# Replacements in a minibinder against adenosylcobinamide-phosphate guanylyltransferase

The target was adenosylcobinamide-phosphate guanylyltransferase from Methanosarcinales.

Target sequence: MDAIIMAGGLGSRLGMGEKPCVTLLDKPLITYVIDALHEASGIDKVFVAVSPATPLTQSFLQKKYNGEVRTIMTGGGNYVGDMIYAVKKAGIHSPVLIIMSDLPLLKGKHIDYVIQEYKKCGKPAMSVFSPLSVCKGLCVRPDTVFNWAGELIVPCGVNIIDGSNIEQEQEYESLVSQESAFALNINRVEDLQRCKEIIEKRLLSQA

Starting binder sequence: QKKTIRVKLQTFEFKVKDKPVSVTALIFFIYDGDDDFDDDDDFDFDNVQVVILDYDDDDDDDEYFEVIEQIFELLR

Folding the sequences together gives this model.
């Protein structure tokens, strides 16, 4: 399955320039997501959708990955329009993973889990959600909350869509996961610090 | 299957620990199967989406989550 990382947003709330290039433990945020995609056994090609708001992100990726990760310049300002443009420009006519650039706790196993659940669900699309309670436990403030069958859930910015029917509304399966790796996205300085602490604890426990 | 979406911009005012808190949100209501319905529509609470646009107090995460829960309780 091919993947597109959506990296066209400036990250104004964080106030640290282009969000995909914000460093966490000396690595740009987007490199954590790229590493997870390269670890996943179900991922083939990786594309990154950039915009006029993220020119440094494009330059960084071209220098760092020397063409192994293809960048696609979108118009910016319209997430859904940019996503459709990116899928078409990549020439993808099959299921494609669409993922945000600010999920530094994701690993290849999380990506493969989503792909496996997609293959089982029988629907053309899948969206990953976290329970509000998981966000609360992490002190991650969601902007968007759904009441879904009596449960409060939060979209994670991890989706699979049918690239062959990209301009049509697609029936989707909701995948609700308790995994904190889906819930911790970076919007505030506090999110960055919390993520740093989690990663540092993991490194110490491996030593 | 036909669905109707209504969007409402609303400012909520709550008290949390005797402190006034203001939050502005977009609320998306989704209605199913409304053929031949002629009264005020009941909301399908299981399909409500809330988008937080503005929140008055950034210092207390527990307050933020309480406000979200109170919004959904009011919409029930």
């Amino acid at each position: 399955m091919d993947a597109i990382i959506m990296a066209g947003g400036l990250g104004s709330r964080l106030g640290m320039g282009e969000k995909p290039c914000v460093t966490l433990l000396d690595k740009p945020l987007i490199t954590y997501v790229i590493d997870a995609l390269h670890e996943a056994s179900g991922i083939d090609k990786v594309f990154v959708a950039v915009s006029p708001a993220t020119p440094l992100t494009q330059s960084f990726l071209q220098k760092k990955y020397n063409g192994e990760v293809r960048t696609i310049m979108t118009g910016g300002g319209n997430y859904v329009g940019d996503m459709i443009y990116a899928v078409k420009k990549a020439g993808i006519h099959s299921p494609v993973l669409i993922i945000m650039s600010d999920l530094p706790l994701l690993k290849g196993k999380h990506i493969d889990y989503v792909i496996q659940e997609y293959k089982k669900c029988g629907k053309p699309a899948m969206s990953v959600f976290s329970p509000l309670s998981v966000c609360k436990g992490l002190c991650v403030r969601p902007d968007t909350v759904f009441n879904w069958a009596g449960e409060l859930i939060v979209p994670c910015g991890v989706n699979i869509i049918d690239g062959s029917n990209i301009e049509q509304e697609q029936e989707y399966e909701s995948l609700v996961s308790q995994e904190s790796a889906f819930a911790l996205n970076i919007n505030r300085v506090e999110d960055l610090q919390r993520c740093k602490e989690i990663i540092e604890k993991r490194l110490l426990s491996q030593a | 299957q036909k669905k109707t979406i209504r969007v409402k911009l609303q400012t909520f005012e709550f008290k949390v620990k005797d402190k006034p808190v203001s939050v502005t949100a977009l609320i998306f209501f989704i209605y199913d199967g409304d053929d031949d319905f002629d009264d005020d529509d009941d909301f399908d609470f299981d399909n409500v989406q809330v988008v937080i646009l503005d929140y008055d107090d950034d210092d207390d995460d527990d307050e933020y989550f309480e406000v979200i829960e109170q919004i959904f309780e009011l919409l029930r």

All structures and outcomes below were computed, and none was checked by experiment.

## The third strand and the helix

The first candidate carried I52H, D59P and F65W. In the starting binder, I52 of the third strand shared a backbone hydrogen bond with target D143, loop residue D59 grazed target R141, and F65 of the helix rested against target L132, C135, K136 and P142. Predicted affinity decreased sharply, so the start remained the working design. W65 kept its partners and added target V140, and the P59 backbone bonded to R141, but H52 lost the bond to D143. Fraying of the strand pairing may have contributed, although the replacements were not separated.

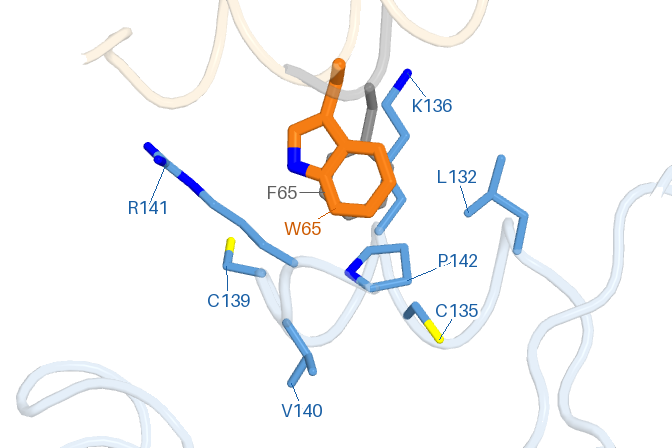
F65W near target L132, C135, K136 and P142, with the old side chain gray, the new one orange and target residues blue. The close-ups each come from a single predicted structure, whose polar contacts are dashed; the text follows the consensus of the predictions, so the two can differ.

The next candidate combined N47M, V48I and V51S in the third strand. N47 had brushed target N147 and W148, V48 had paired with the backbone of target N147, and V51 had leaned on target T144. Predicted affinity was essentially unchanged, and the set was not kept. M47 reached target F146, I48 preserved the pairing, and S51 hydrogen-bonded to T144, perhaps offsetting the lost nonpolar contact.

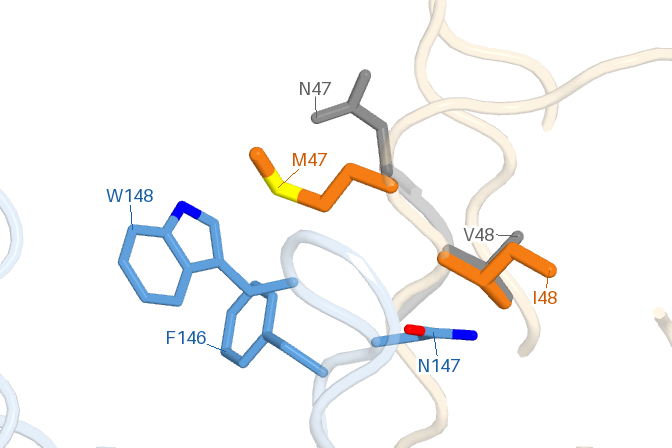
V48I and N47M beside target F146, N147 and W148.

F45T, Q49L and V51L followed. The backbone of loop residue F45 had bonded to target N147, while Q49 lay against target T144 and F146, and V51 against T144. This candidate underperformed in silico and was dropped. T45 and L49 retained their predecessors' contacts, but L51 shifted from T144 to target D143. Leucine may have fitted there less well than the smaller valine or serine, though it was not tested alone.

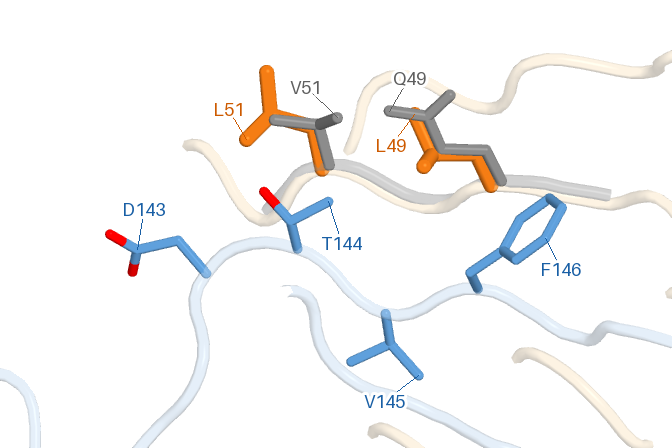
Q49L and V51L along target D143, T144, V145 and F146.

F65Q, E69Q and F72V altered the helix. F65 had covered the target patch around L132 and P142, E69 had lightly touched target L132 and K136, and F72 had sat against target V145, F146, N147 and L152. The result was a large predicted loss, and the candidate was discarded. No reliable bound arrangement emerged. Removing both aromatic rings probably deprived the helix of much of its hydrophobic hold.

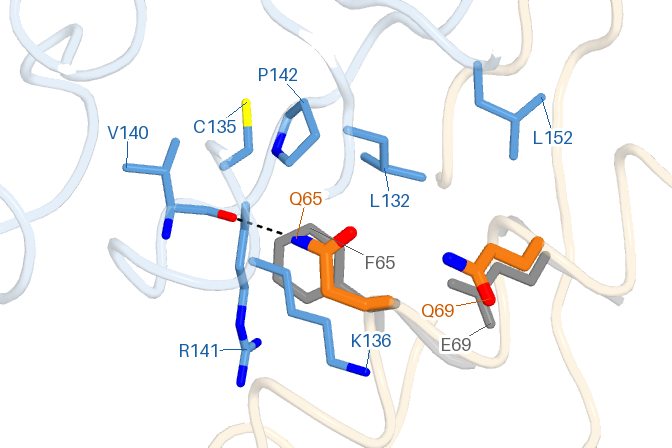
F65Q and E69Q with target L132, C135, K136, P142 and L152.

## The strand near target N147

N47M was then tested alone, replacing the asparagine at the fringe of target N147 and W148. Predicted affinity stayed about level, and the starting binder was retained. The flexible, nonpolar methionine lay against target F146 and W148, while binder F45 lost its backbone bond to N147. These changes may have roughly cancelled.

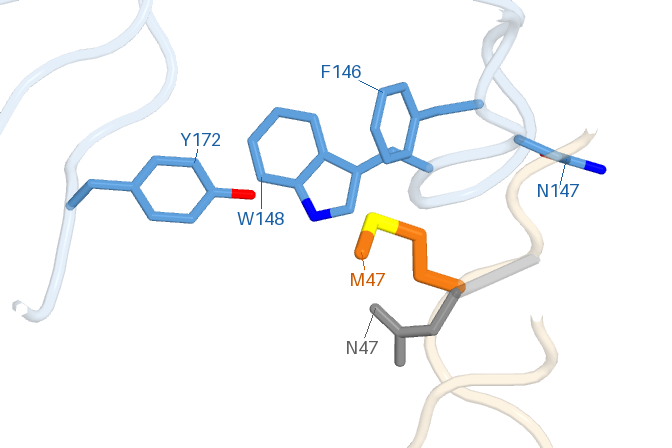
N47M with target F146, N147, W148 and Y172.

V48Y replaced the valine whose backbone paired with target N147. This candidate was predicted to bind more weakly and was set aside. Y48 kept the pairing and added both a hydrogen bond and packing with N147, but the backbone bonds from binder F45 to N147 and from binder D58 to target R141 disappeared. The bulky ring may have nudged the binder out of position in a way that isoleucine had not.

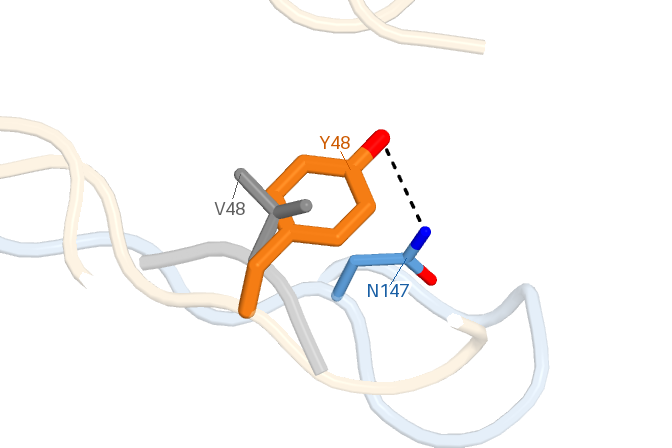
V48Y next to target N147.

## Around target R141

Another candidate introduced Q49M, D58E and D61H. Q49 had contacted target T144 and F146, and loop residue D58 had held target R141 through a backbone bond and a salt bridge. On the helix, D61 had touched target C139 and formed salt bridges with target R141 and R188. Predicted affinity was lower, and the replacements were not adopted. M49 kept its contacts, E58 kept only the backbone bond, and H61 lay against C139 and R141 without salt bridges. Weaker charge pairing with the arginines was a plausible cause.

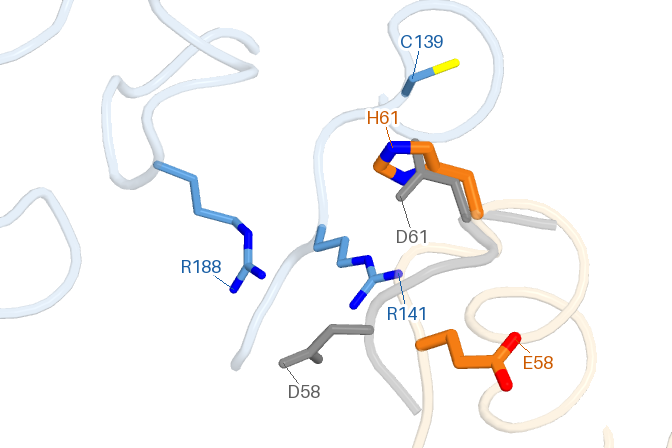
D61H and D58E near target C139, R141 and R188.

D58S, D60T and F72V were applied together. D58 had engaged target R141, its loop neighbor D60 had only skimmed that arginine, and F72 had spanned target V145, F146, N147 and L152. The candidate underperformed by a wide margin in silico and was abandoned. S58 made no lasting contact, T60 stayed marginal, and V72 no longer reached V145 or F146. Either the lost hold on R141 or the reduced hydrophobic cover could have been responsible.

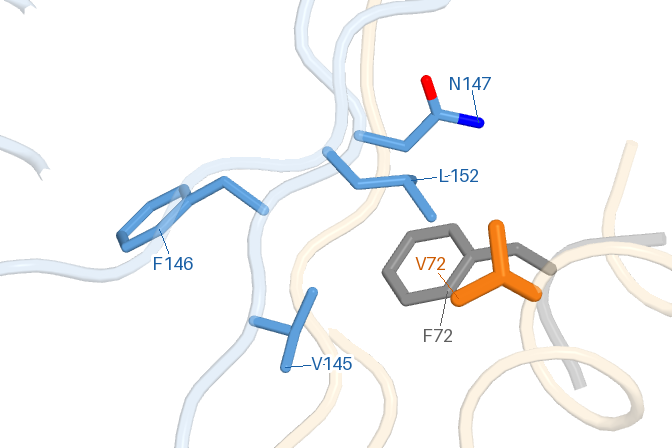
F72V facing target V145, F146, N147 and L152.

## Outlying positions and the third strand

E63I changed a helix residue that had no persistent contact with the target. Predicted affinity increased, and this candidate became the working design. I63 also stayed clear of the target, so contacts did not explain the gain. Removing a negative charge from a very acidic stretch may have steadied the helix.

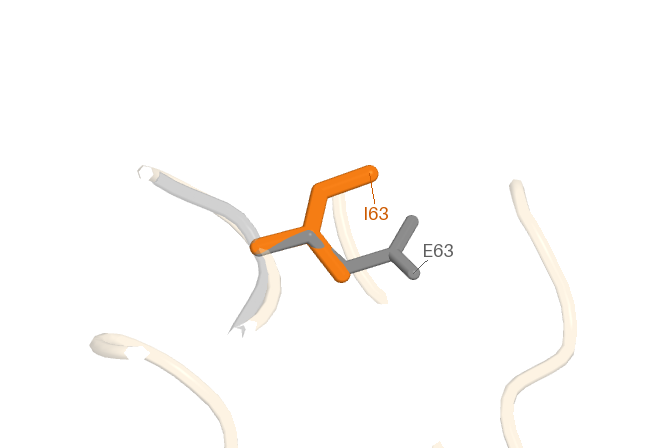
E63I, with no target residue near enough to be drawn.

I27V shortened a side chain in the second strand that did not engage the target. The candidate performed about as well in silico as the working design and was not carried forward. V27 likewise made no regular contact, and the conservative replacement probably left the fold undisturbed.

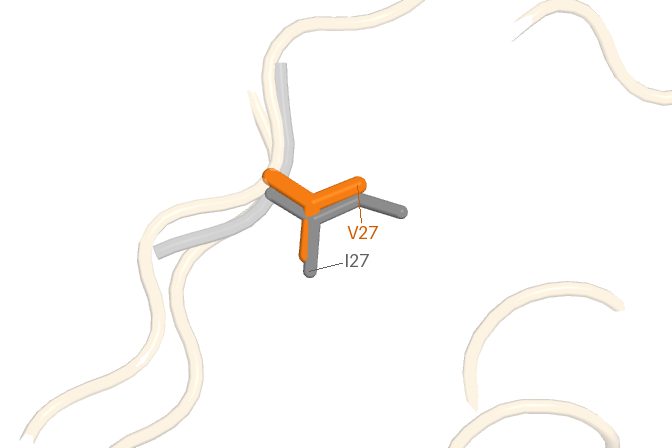
I27V, shown without target residues because none lay close enough.

Y31K was next combined with N47M and V48I. Y31, in the second strand, had no stable target contact. N47 had grazed target N147, W148 and A149, and V48 had paired with the N147 backbone. The combination gave a predicted gain, and all three replacements joined E63I in the working design.

M47 settled against target F146 and W148, I48 maintained the pairing, and K31 remained off the interface. Binder D46 lost a backbone bond to target A149. Since N47M and V48I had earlier appeared without benefit, the lysine may have helped, perhaps by tempering the binder's negative charge. However, Y31K was never isolated, and E63I was now present too.

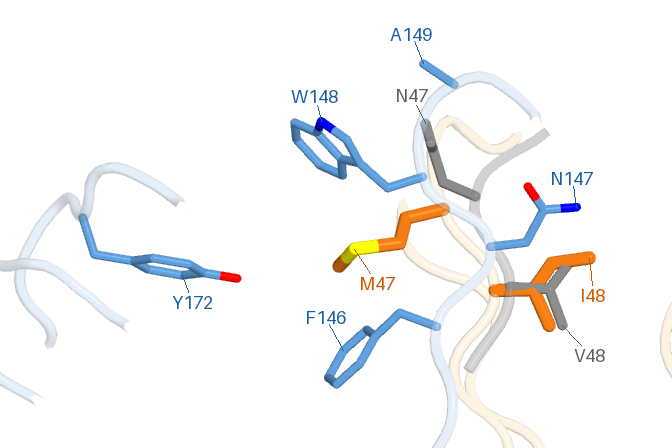
N47M and V48I with target F146, N147, W148 and A149.

## The helix face

K3R, F65I and F72Y came next. K3, in the first strand, had brushed target E169 and Y172. F65 had contacted target L132, C135, K136 and P142, and F72 had contacted target V145, F146, N147 and L152. Predicted affinity was far lower, and the working design stood. R3 only grazed E169, I65 lost C135, and Y72 lost V145 and F146. A smaller side chain at 65 and an added hydroxyl at 72 may both have spoiled the fit to this largely nonpolar surface.

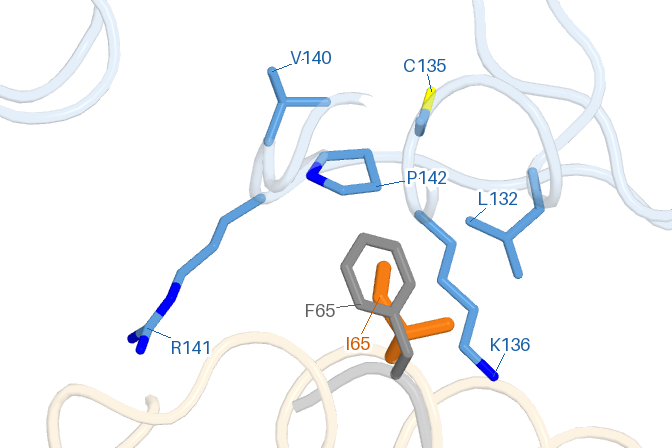
F65I among target L132, C135, K136 and P142.

Y64D replaced a tyrosine that lay along target R141 and hydrogen-bonded to the backbone of target P142. This single replacement produced a large predicted loss and was rejected. D64 still touched R141 and gained a salt bridge with it, but lost the P142 bond. Binder Y55 took over the tyrosine's contacts, and binder D58 lost its backbone bond to R141. The site apparently favored a ring and a far-reaching hydroxyl over another negative charge, and the neighboring loop seemed to rearrange without them.

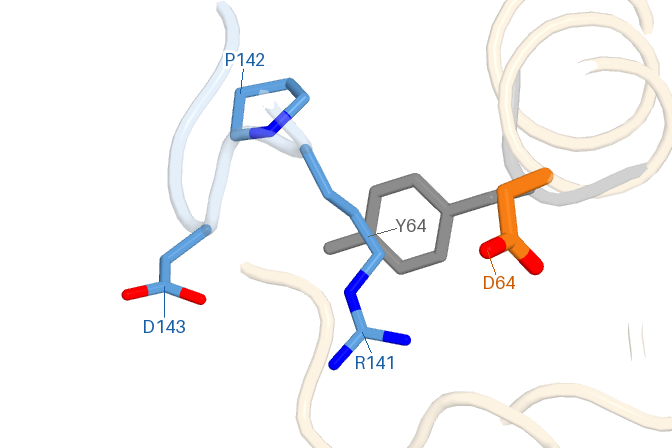
Y64D beside target R141, P142 and D143.

F65L was examined on its own, exchanging the ring that met target L132, C135, K136 and P142. Predicted affinity decreased, and phenylalanine was kept. L65 retained only K136 and P142, and a new salt bridge between binder E69 and K136 did not make up the difference. Leucine was probably too small to reach L132 and C135 on the target helix.

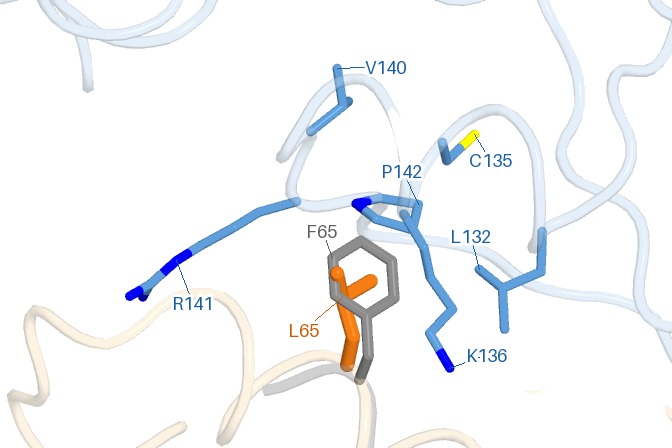
F65L with target L132, C135, K136 and P142.

The following candidate carried K3E, I68Q and E69D. K3 had been in slight contact with target E169 and Y172, and E69 with target K136 and L152, whereas I68 had rested on target P142 and V145. It was predicted to bind much more weakly and went no further. The complex could not be modelled with confidence. A polar glutamine against proline and valine was a likely liability, as was an acid near E169, but their effects could not be separated.

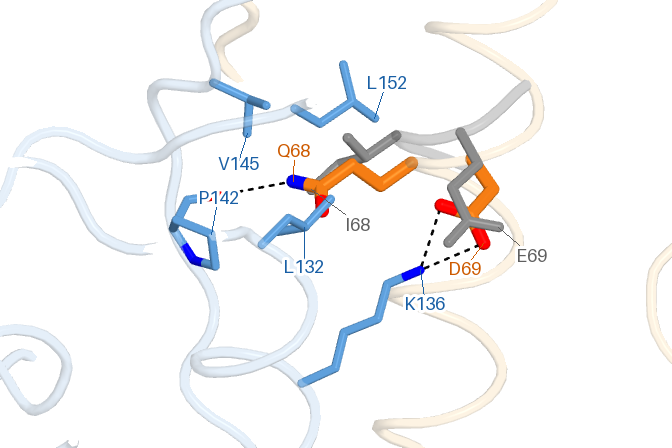
I68Q and E69D near target K136, P142, V145 and L152.

## The start of the third strand and the periphery

D46A replaced an aspartate at the start of the third strand that only skimmed target N147. Predicted affinity decreased steeply, and the aspartate was retained. A46 took over the backbone pairing with N147 from binder I48, while binder M47 left target W148 and displaced binder Q49 at target T144. This pattern suggested that the strand had slipped by two residues. The aspartate may have set the register by being a poor fit for the paired position.

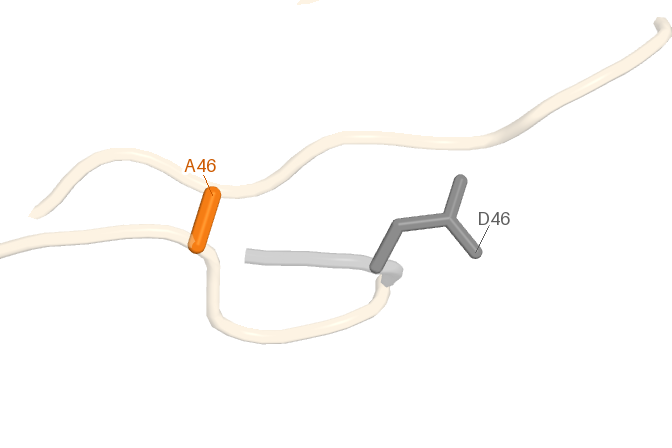
D46A with the old binder laid onto the new pose and no target residue close enough to be drawn.

Q1S, T4L and D36P changed the N-terminus, the first strand and a loop, none at a position with sustained target contact. There was no appreciable predicted gain or loss, and the working design was left as it was. The new residues also stayed out of the interface, which probably accounted for the tolerance.

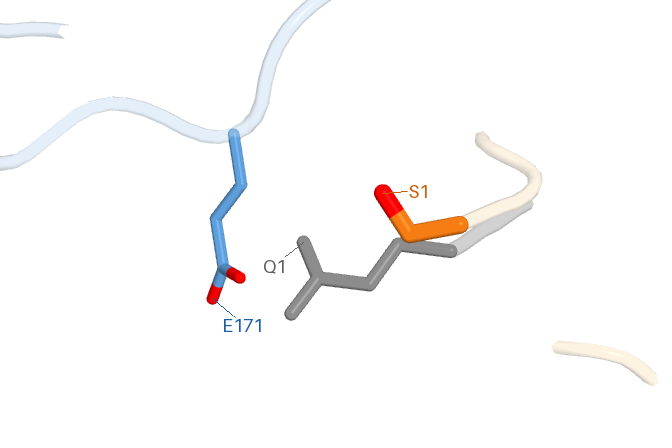
Q1S with target E171.

## The complete interface

The best design overall carried Y31K, N47M, V48I and E63I. It was predicted to bind far more tightly than the starting binder, and its interface was modelled with confidence.

Final binder sequence: QKKTIRVKLQTFEFKVKDKPVSVTALIFFIKDGDDDFDDDDDFDFDMIQVVILDYDDDDDDDIYFEVIEQIFELLR

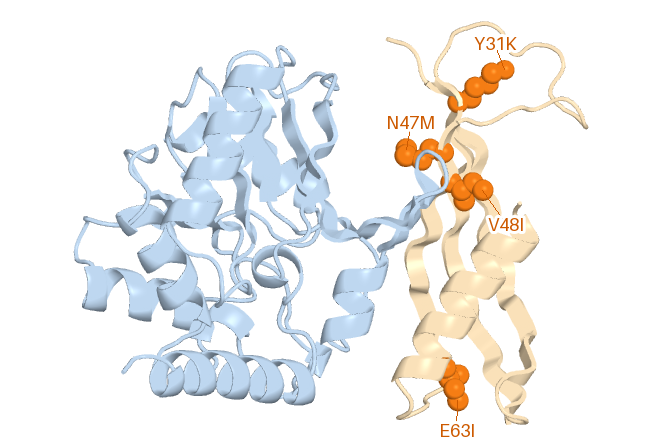
The whole final complex, with the target pale blue, the binder pale orange and side chains that differ from the start as orange spheres.

The predictions favored a binder strand held in register, with the backbones of residues 48, 50 and 52 paired to target N147, V145 and D143. Valine or isoleucine suited position 48, whereas tyrosine did not. M47 and Q49 covered target T144, F146 and W148, although methionine alone brought no predicted gain. D46 was worth preserving despite its slight contact.

On the helix, the predictions favored F65 against target L132, C135, K136 and P142, a nonpolar I68 against P142 and V145, and F72 against V145, F146, N147 and L152. Every candidate that altered these positions underperformed in silico, though only F65L was isolated. Around target R141, the favored arrangement was the ring and hydroxyl of Y64, the backbone bond from D58, and an acidic D61 bridging R141 and R188.

The changes to avoid were shrinking these helix side chains or making them more polar, trading Y64 for a charge, and disturbing the strand pairing. Added contacts alone did not ensure higher predicted affinity, and both predicted gains included a replacement away from the target, so the binder's own fold and charge probably mattered as well.